Target, bacterial large ribosomal subunit protein bL21: MATYAIVKTGGKQYKVAVGDVVKVEKLESEQGEKVSLPVALVVDGATVTTDAKALAKVAVTGEVLGHTKGPKIRIHKFKNKTGYHKRQGHRQQLTVLKVTGIA

Starting nanobody, numbered sequentially along the chain: QLQLVESGGGLVQPGGSLRLSCEASGFTIRYNIMGWYRQAPGKQRELVAYIYLLGDIDYADSVKGRFTISRDNAKNTVYLQMNSLRPEDTAIYYCAKLLGYTSSGRDFYWGKGTPVTVSS

Co-folded model of the target and the binder:
Amino acid sequence: MATYAIVKTGGKQYKVAVGDVVKVEKLESEQGEKVSLPVALVVDGATVTTDAKALAKVAVTGEVLGHTKGPKIRIHKFKNKTGYHKRQGHRQQLTVLKVTGIA
Amino acid sequence: QLQLVESGGGLVQPGGSLRLSCEASGFTIRYNIMGWYRQAPGKQRELVAYIYLLGDIDYADSVKGRFTISRDNAKNTVYLQMNSLRPEDTAIYYCAKLLGYTSSGRDFYWGKGTPVTVSS
């Protein structure tokens, strides 16, 4: 029985255990859909699995609870030779995922 | 509603080829481990091929070099290209979605199956 895994999705990594609710980079999936995500590492008690060939066949399963947005982030852009200064608001789109299994 | 619909089966002569398709609905194959199993009359269902999340593939030894699994995420469809078919490939072929693991093995959601008969 795995204790936790490091999930890789959206160019980011997340430490998860079964029963966790995590916010990950938005998945193109609908609420209620069950999904599997690849892992970078699995820990099962004292055993740590890091071998890429073994990990290619392991996944974290979860249920999509919904989608949300992260905190608003101010983006500061350089002035070019014209002196233009531009500010933009940005909120990262996220998927809320209930972790249901690691195998 | 989760559904797997296989097609492309039929009667073919030994040495022939078939391409099976499995169209999925109710979930996104991109986020799922998918595969093909087959079952001949009176025999246990056996693995043919898996395609894993990052594209790694397992084949049964009996089909290596003759069968190719692939997927098209845009069409939400998994394929099995079967070449150099033999009479022992005769079976009902089932598309499978891995649901998870139990202490007794892998748990799957199965399609309805598509029959393949290889006979002269």
């Amino acid at each position: 029985m795995a204790t936790y895994a490091i999930v890789k999705t959206g160019g980011k990594q997340y430490k998860v255990a079964v029963g966790d609710v995590v916010k990950v980079e938005k998945l193109e999936s609908e609420q209620g859909e069950k999904v599997s995500l690849p892992v970078a590492l699995v820990v099962d008690g004292a055993t740590v699995t890091t071998d890429a060939k073994a990990l290619a066949k392991v996944a974290v399963t979860g249920e999509v609870l919904g989608h949300t947005k992260g905190p608003k982030i101010r983006i500061h852009k350089f002035k070019n030779k014209t002196g233009y200064h531009k500010r933009q608001g940005h909120r990262q789109q996220l998927t809320v995922l209930k972790v249901t299994g690691i195998a | 509603q989760l559904q797997l619909v296989e097609s492309g089966g039929g009667l073919v002569q030994p040495g022939g080829s078939l391409r099976l398709s499995c169209e999925a609905s109710g979930f996104t194959i991109r986020y799922n481990i998918m595969g093909w199993y087959r079952q001949a009359p009176g025999k246990q269902r056996e693995l043919v091929a898996y395609i894993y999340l990052l594209g790694d593939i397992d084949y049964a030894d009996s089909v290596k070099g003759r069968f190719t699994i692939s997927r098209d995420n845009a069409k939400n469809t998994v394929y099995l290209q079967m070449n150099s078919l033999r009479p022992e490939d005769t079976a009902i072929y089932y598309c499978a979605k891995l649901l998870g693991y139990t202490s007794s093995g892998r748990d799957f959601y199965w399609g309805k199956g598509t029959p393949v008969t290889v006979s002269s």

The structures and effects described here are all model predictions, and none has been tested by experiment.

## Candidate 1: position 98

L to E at position 98, in CDR3, leaves predicted binding about the same. Neither leucine nor glutamate makes steady contact with the target, which probably explains why trading a hydrophobic side chain for a charged one matters so little. The starting sequence remains the working design.

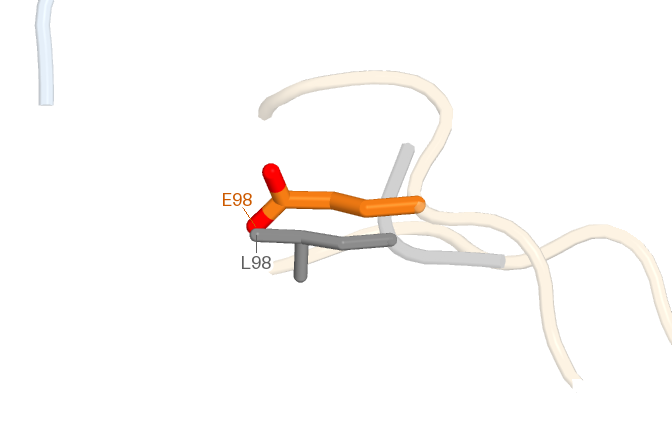
L to E at position 98, with the old side chain in gray and the new in orange; target residues, blue in close-ups, are too distant to be drawn here. Each close-up shows one of several predicted models, with close polar atoms joined by dashes; a bond that most other predictions lack is treated as absent in the text.

## Candidate 2: position 101

With Y to R at position 101, in CDR3, predicted affinity is essentially unchanged. Tyrosine rests against target A103, and arginine does the same. Its long aliphatic stem may stand in for the ring, suggesting that this contact does not require an aromatic residue. The working design keeps Y101.

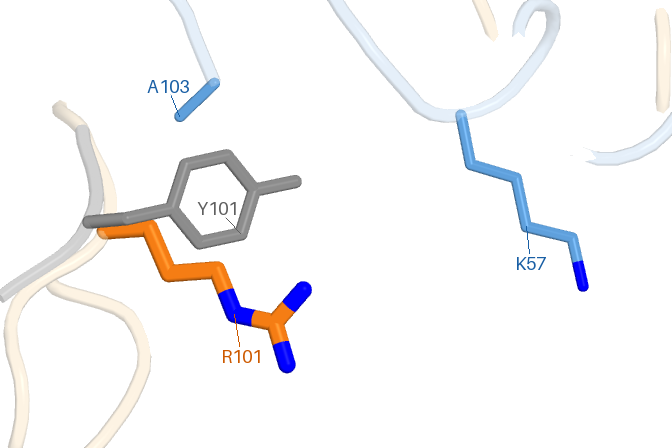
Y to R at position 101, with target K57 and A103.

## Candidate 3: position 31

Y to K at position 31, in CDR1, is predicted to impair binding. The tyrosine lies against target L27, E28, S29 and V35 and hydrogen bonds to the backbone of E28, while its own backbone pairs with that of target S36. The model cannot place the lysine variant reliably. A flexible, charged chain is plausibly a poor replacement for a flat ring on this patch, and Y31 stays.

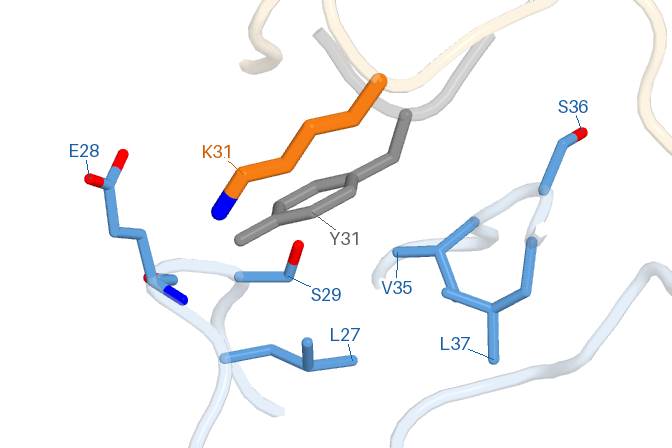
Y to K at position 31, with target L27, E28, S29, V35, S36 and L37.

## Candidate 4: position 54

The candidate with L to Y at position 54, in CDR2, is predicted to bind worse. Leucine makes a nonpolar contact with the ring of target P38. With tyrosine, the arrangement of the complex is uncertain; the longer, more rigid side chain may not fit where leucine does. The substitution is dropped.

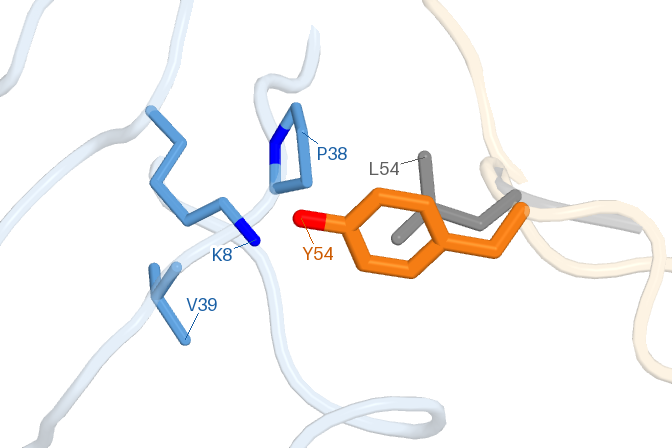
L to Y at position 54, beside target K8, P38 and V39.

## Candidate 5: position 31

Y to W at position 31 is expected to give a weaker binder. Tryptophan is still aromatic, but it is bulkier and lacks the hydroxyl with which tyrosine can reach the backbone of target E28. Its contacts cannot be assigned with confidence, though the result suggests that an aromatic ring alone is not enough. The working design is unchanged.

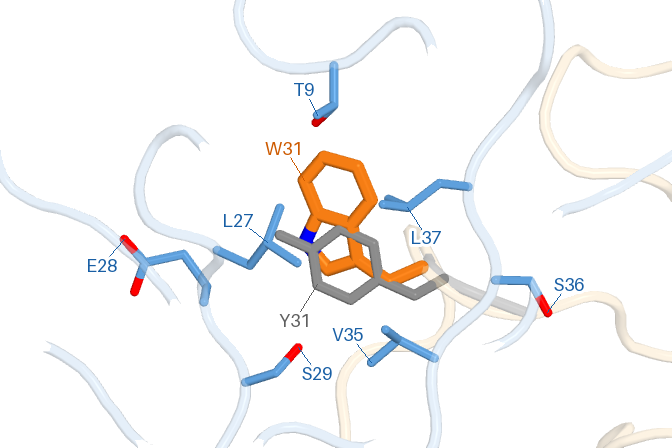
Y to W at position 31, with target residues including T9, L27, E28 and V35.

## Candidate 6: positions 34, 56 and 103

This candidate combines M to N at position 34, D to E at position 56 and S to A at position 103, and is predicted to bind about as well as the working design. Binder positions 34 (CDR1) and 103 (CDR3) have no lasting contact with the target before or after. In CDR2, D56 forms a salt bridge with target K53, whereas E56 lies against target A56 and K57. Binder Y101 also gains contact with target T61. The gains may offset the lost charge pair, or that pair may contribute little. None of these substitutions is kept.

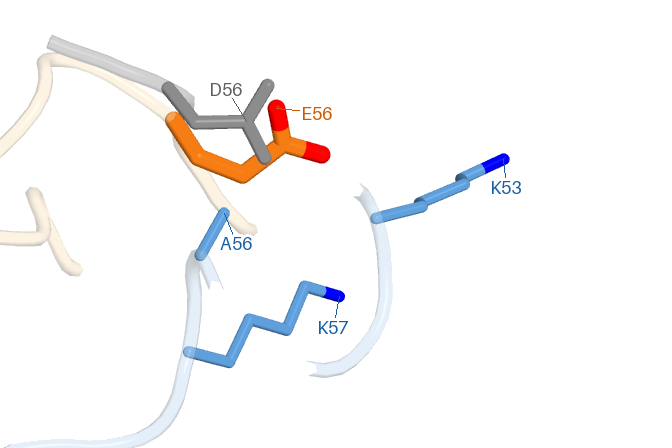
D to E at position 56, with target K53, A56 and K57.

## Candidate 7: position 31

Predicted affinity is lower with Y to A at position 31. Alanine could in principle keep the backbone pairing with target S36, but a methyl group cannot cover target L27, E28, S29 and V35 as the ring does. No dependable structure emerges, so the lost packing is an inferred cause. Tyrosine is retained.

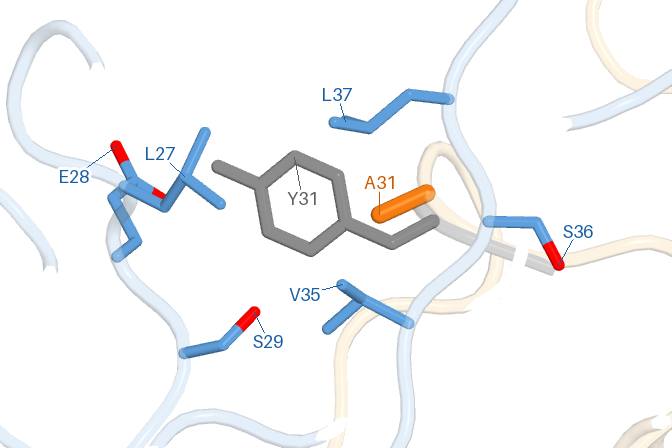
Y to A at position 31, with target L27 to S29 and V35 to L37.

## Candidate 8: position 53

L to Y at position 53, in CDR2, makes the nanobody far less likely to bind, by the model. Leucine sits against target S36, L37 and P38, where a strand runs into a loop. The model finds no convincing placement for the variant. One reading is that this largely nonpolar spot fits a branched aliphatic chain closely and cannot accommodate a larger ring with a polar tip. L53 stays.

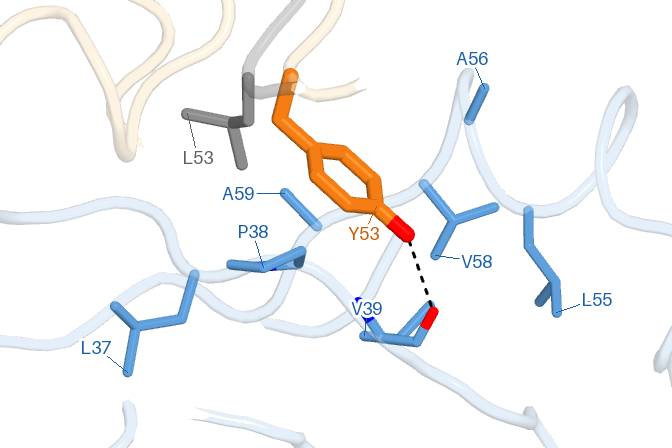
L to Y at position 53, among target residues including L37, P38, V39, L55 and V58.

## Candidate 9: positions 31, 54 and 101

Together, Y to H at position 31, L to I at position 54 and Y to L at position 101 are predicted to impair binding. They alter the residues that meet the target's L27 and V35 patch, P38 and A103, respectively, and the new contacts are unresolved. The single substitutions at position 31 make histidine a reasonable suspect, but its effect cannot be separated from the others. The set is discarded.

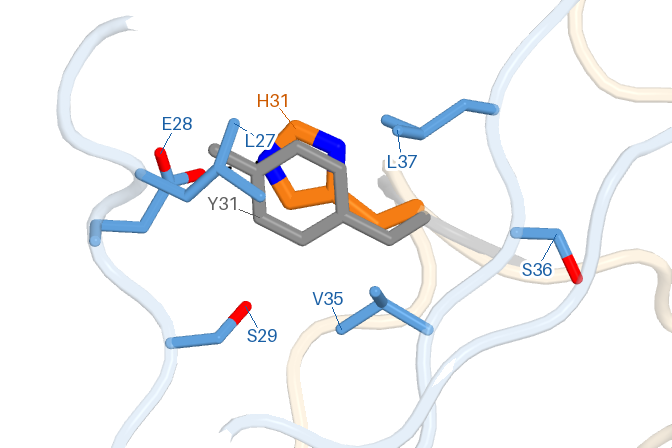
Y to H at position 31, with target L27, E28, S29, V35, S36 and L37.

## Candidate 10: position 31

With Y to D at position 31, the nanobody is predicted to bind worse. Aspartate offers little of tyrosine's packing surface and would put a negative charge near target E28. The modelled complex is too uncertain to show this directly. Since positive, small and larger aromatic replacements also fare worse, losing tyrosine's particular fit is a likelier common cause than charge. Y31 remains.

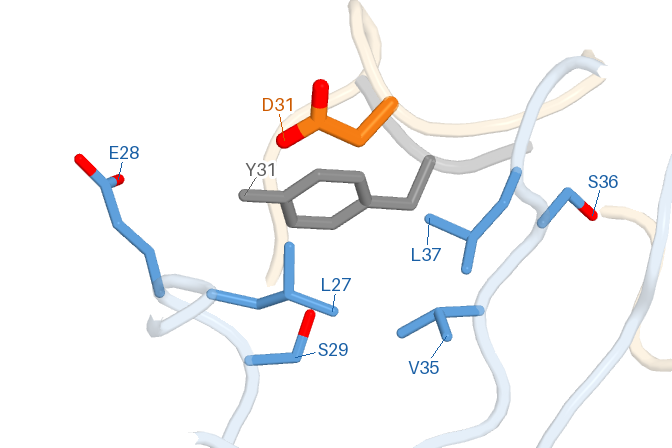
Y to D at position 31, with target residues including L27, E28 and V35.

## Candidate 11: position 52

Y to A at position 52, in CDR2, is expected to give a much weaker binder. Tyrosine lies against target K57, and aromatic rings generally suit both the aliphatic stem and the charged tip of lysine. The variant has no well-defined binding position, but removing the ring presumably removes much of that interaction. The working design keeps Y52.

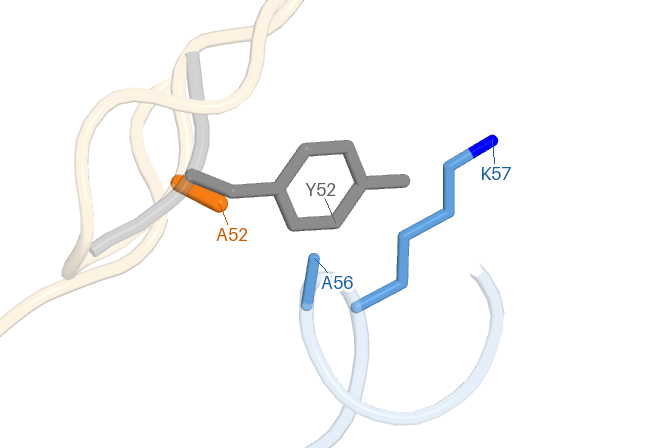
Y to A at position 52, laid onto the earlier design's pose, with target A56 and K57.

## Candidate 12: positions 31, 32 and 58

The substitutions are Y to K at position 31, N to D at position 32 and D to P at position 58, and predicted affinity is far lower. In the working design, Y31 covers the patch around target L27 and V35, N32 only grazes target K34, and D58 forms a salt bridge with target K57. The variant's contacts cannot be read reliably. The drop exceeds that for lysine at position 31 alone, suggesting a further cost from position 32, position 58 or both. Proline, for instance, cannot form the salt bridge and restricts the backbone. Nothing is carried forward.

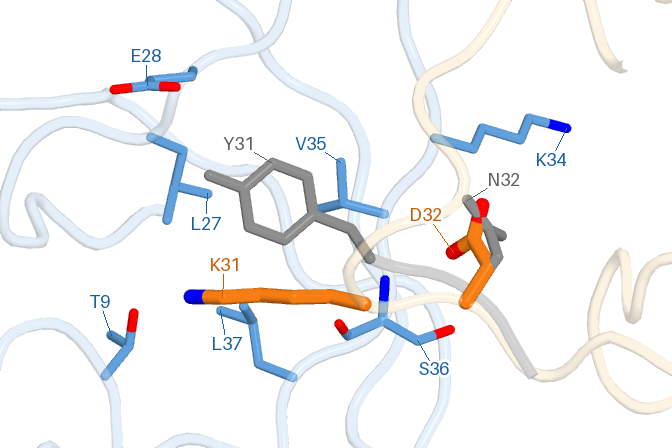
Y to K at position 31 and N to D at position 32, laid onto the earlier design's pose, with target residues including L27, E28, K34 and V35.

## Candidate 13: position 54

By the model, L to W at position 54 makes binding less likely. Leucine's contact is with target P38, and it is unclear where tryptophan would settle. Taken with the tyrosine result at this position, the outcome suggests that large aromatic side chains suit the spot less well than a compact aliphatic one. L54 is retained.

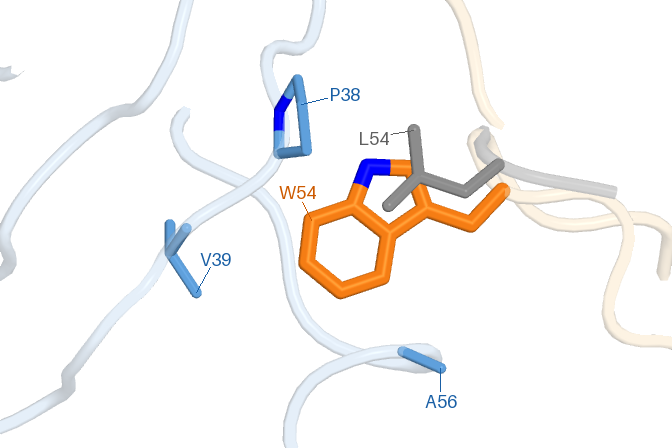
L to W at position 54, with target P38, V39 and A56.

## Candidate 14: position 28

T to A at position 28, in CDR1, has little effect on predicted binding. Threonine hydrogen bonds to target E33 through its side chain and its backbone, while alanine keeps only the backbone interaction. The hydroxyl therefore seems dispensable, perhaps because water can readily replace it. The working design stays as it is.

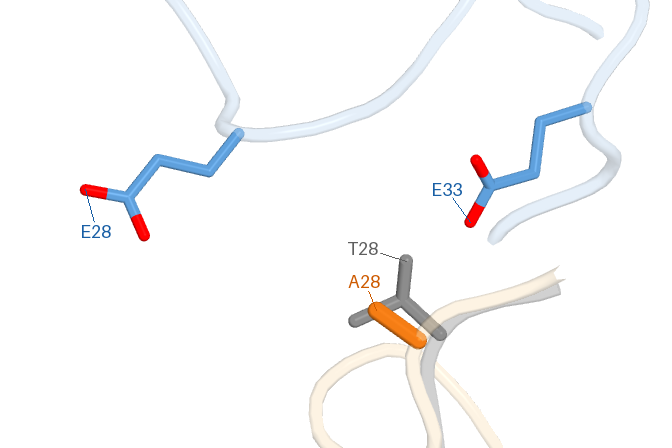
T to A at position 28, with target E28 and E33.

## Candidate 15: position 99

L to F at position 99, in CDR3, is predicted to improve binding. Leucine only brushes target T61, whereas phenylalanine settles against target K34, whose long side chain offers a packing surface. Elsewhere, binder Y31 gains contact with target L37, and binder R106 hydrogen bonds to the backbone of target K57. The benefit may come from the K34 contact, from a small adjustment across the interface, or from both. This candidate becomes the working design.

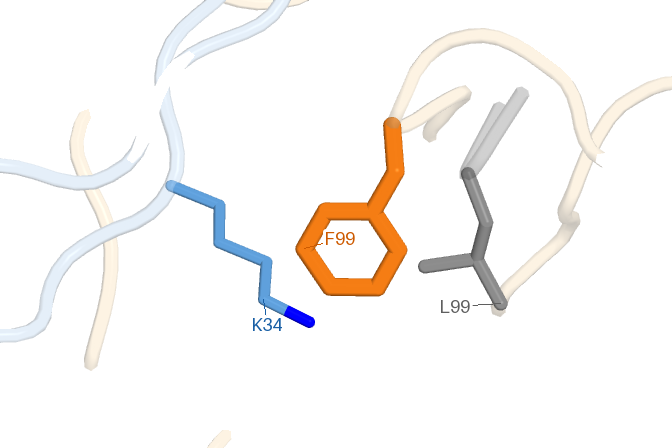
L to F at position 99, with target K34.

## Candidate 16: positions 27, 56 and 57

With F to R at position 27, D to A at position 56 and I to T at position 57, the nanobody is predicted to bind better. In CDR1 of the working design, F27 hardly reaches target E33; R27 lies against it and forms a salt bridge, a sensible match for this acidic stretch. In CDR2, D56 contacts target A56, and the alanine replacing it contacts target K57 as well. Binder I57 has no steady partner, while T57 hydrogen bonds through its backbone to target K57.

Nearby, binder N32 gains a hydrogen bond to the backbone of target K34, and binder D58 gains packing against target K57. Binder T28 loses its hydrogen bonds to target E33 and the E28 backbone. No single substitution can be credited, and all three join F99 in the working design.

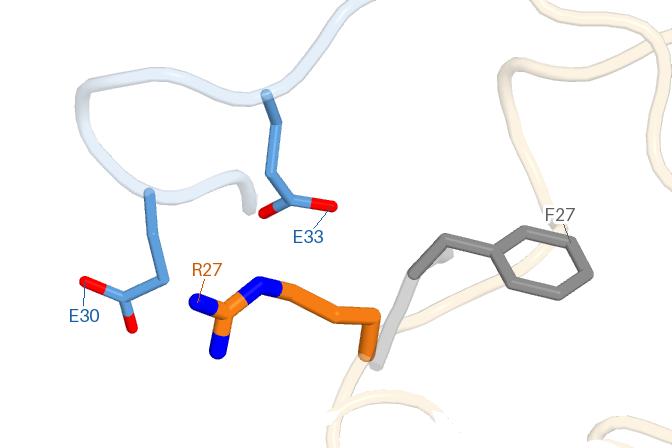
F to R at position 27, with target E30 and E33.

## Candidate 17: position 99

F to Q at position 99 is expected to give a stronger binder. Glutamine rests against target K34, as phenylalanine does, and binder R27 loses its salt bridge with target E33. These contacts do not explain the gain. A polar amide may simply be more comfortable beside a lysine, while still providing the contact that leucine lacks. Q99 is carried into the working design.

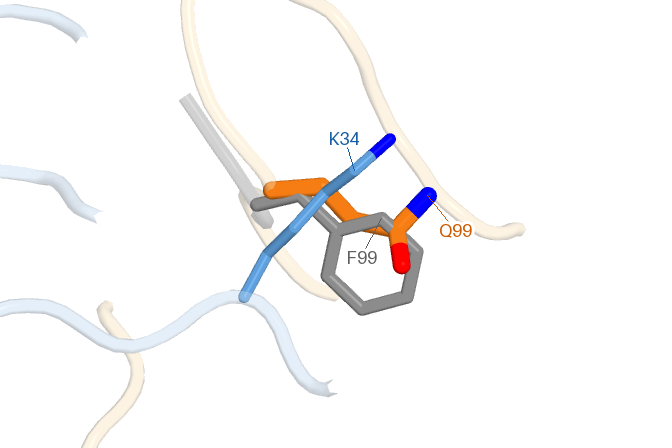
F to Q at position 99, with target K34.

## Candidate 18: positions 27, 33 and 107

Combining R to F at position 27, I to R at position 33 and D to E at position 107 lowers predicted affinity. In the working design, R27 lies against target E33 and now forms a salt bridge with target E30; F27 keeps only the packing. Also in CDR1, I33 skims target A59, while R33 hydrogen bonds to the backbones of target K57 and A103. In CDR3, the marginal contact of D107 with target K34 is absent with E107.

Binder T28 regains its hydrogen bonds to target E33, and binder Y31 gains contact with target L37. However, binder N32 loses its hydrogen bond to target K34, and binder A56 and D58 no longer pack against target K57. The new interactions apparently fail to make up for the losses, though the cost cannot be assigned to one substitution. The set is not kept.

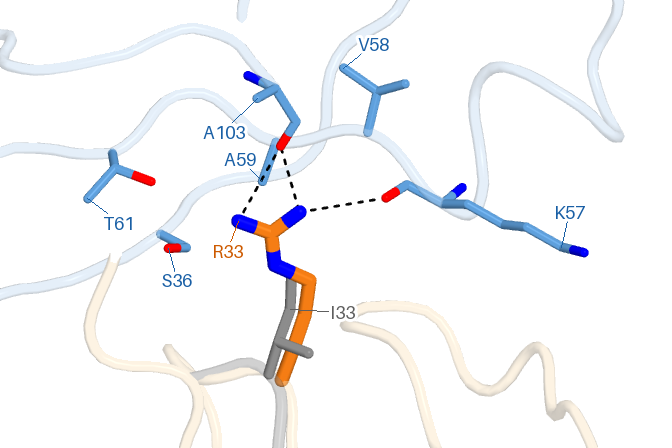
I to R at position 33, with target S36, K57, V58, A59, T61 and A103.

## The final design

Candidate 17 is the best design overall. It carries F to R at position 27, D to A at position 56, I to T at position 57 and L to Q at position 99. It is predicted to bind far better than the starting nanobody, and its interface is modelled with confidence.

Final sequence: QLQLVESGGGLVQPGGSLRLSCEASGRTIRYNIMGWYRQAPGKQRELVAYIYLLGATDYADSVKGRFTISRDNAKNTVYLQMNSLRPEDTAIYYCAKLQGYTSSGRDFYWGKGTPVTVSS

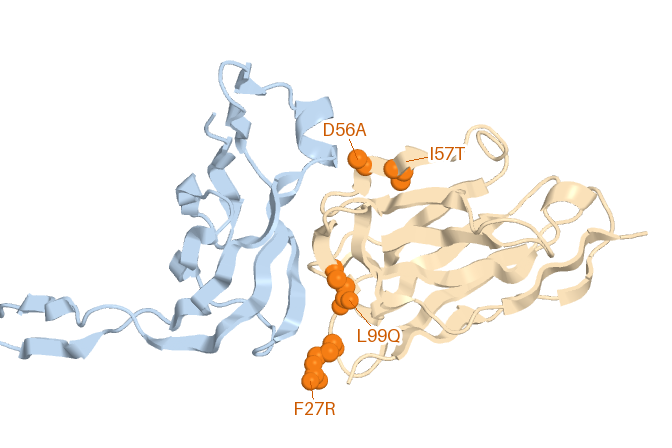
The whole final complex, with the target in pale blue, the binder in pale orange and the side chains that differ from the start as orange spheres.

## What the predictions favor

The predictions favor an interface built on binder positions 31, 52, 53 and 54. Position 31 prefers tyrosine, with its ring against target L27, E28, S29 and V35 and its hydroxyl available to the E28 backbone. Position 52 favors tyrosine against target K57, and positions 53 and 54 favor leucines around target P38.

Around this core, the favored design pairs complementary charges: binder R27 with target E30, binder R30 with target E28, and binder D58 with target K57, though none of these pairs is probed on its own. Position 99 benefits from reaching target K34, with glutamine ahead of phenylalanine and both ahead of leucine. Binder R27, A56 and T57 are supported as a group. Positions 28, 98 and 101 tolerate the single substitutions tried.

The predictions argue most strongly against trimming position 52 to alanine or placing tyrosine at position 53. They also disfavor large aromatics at position 54, every replacement tried for Y31, and gaining new hydrogen bonds at the expense of existing contacts with target E30, K34 and K57.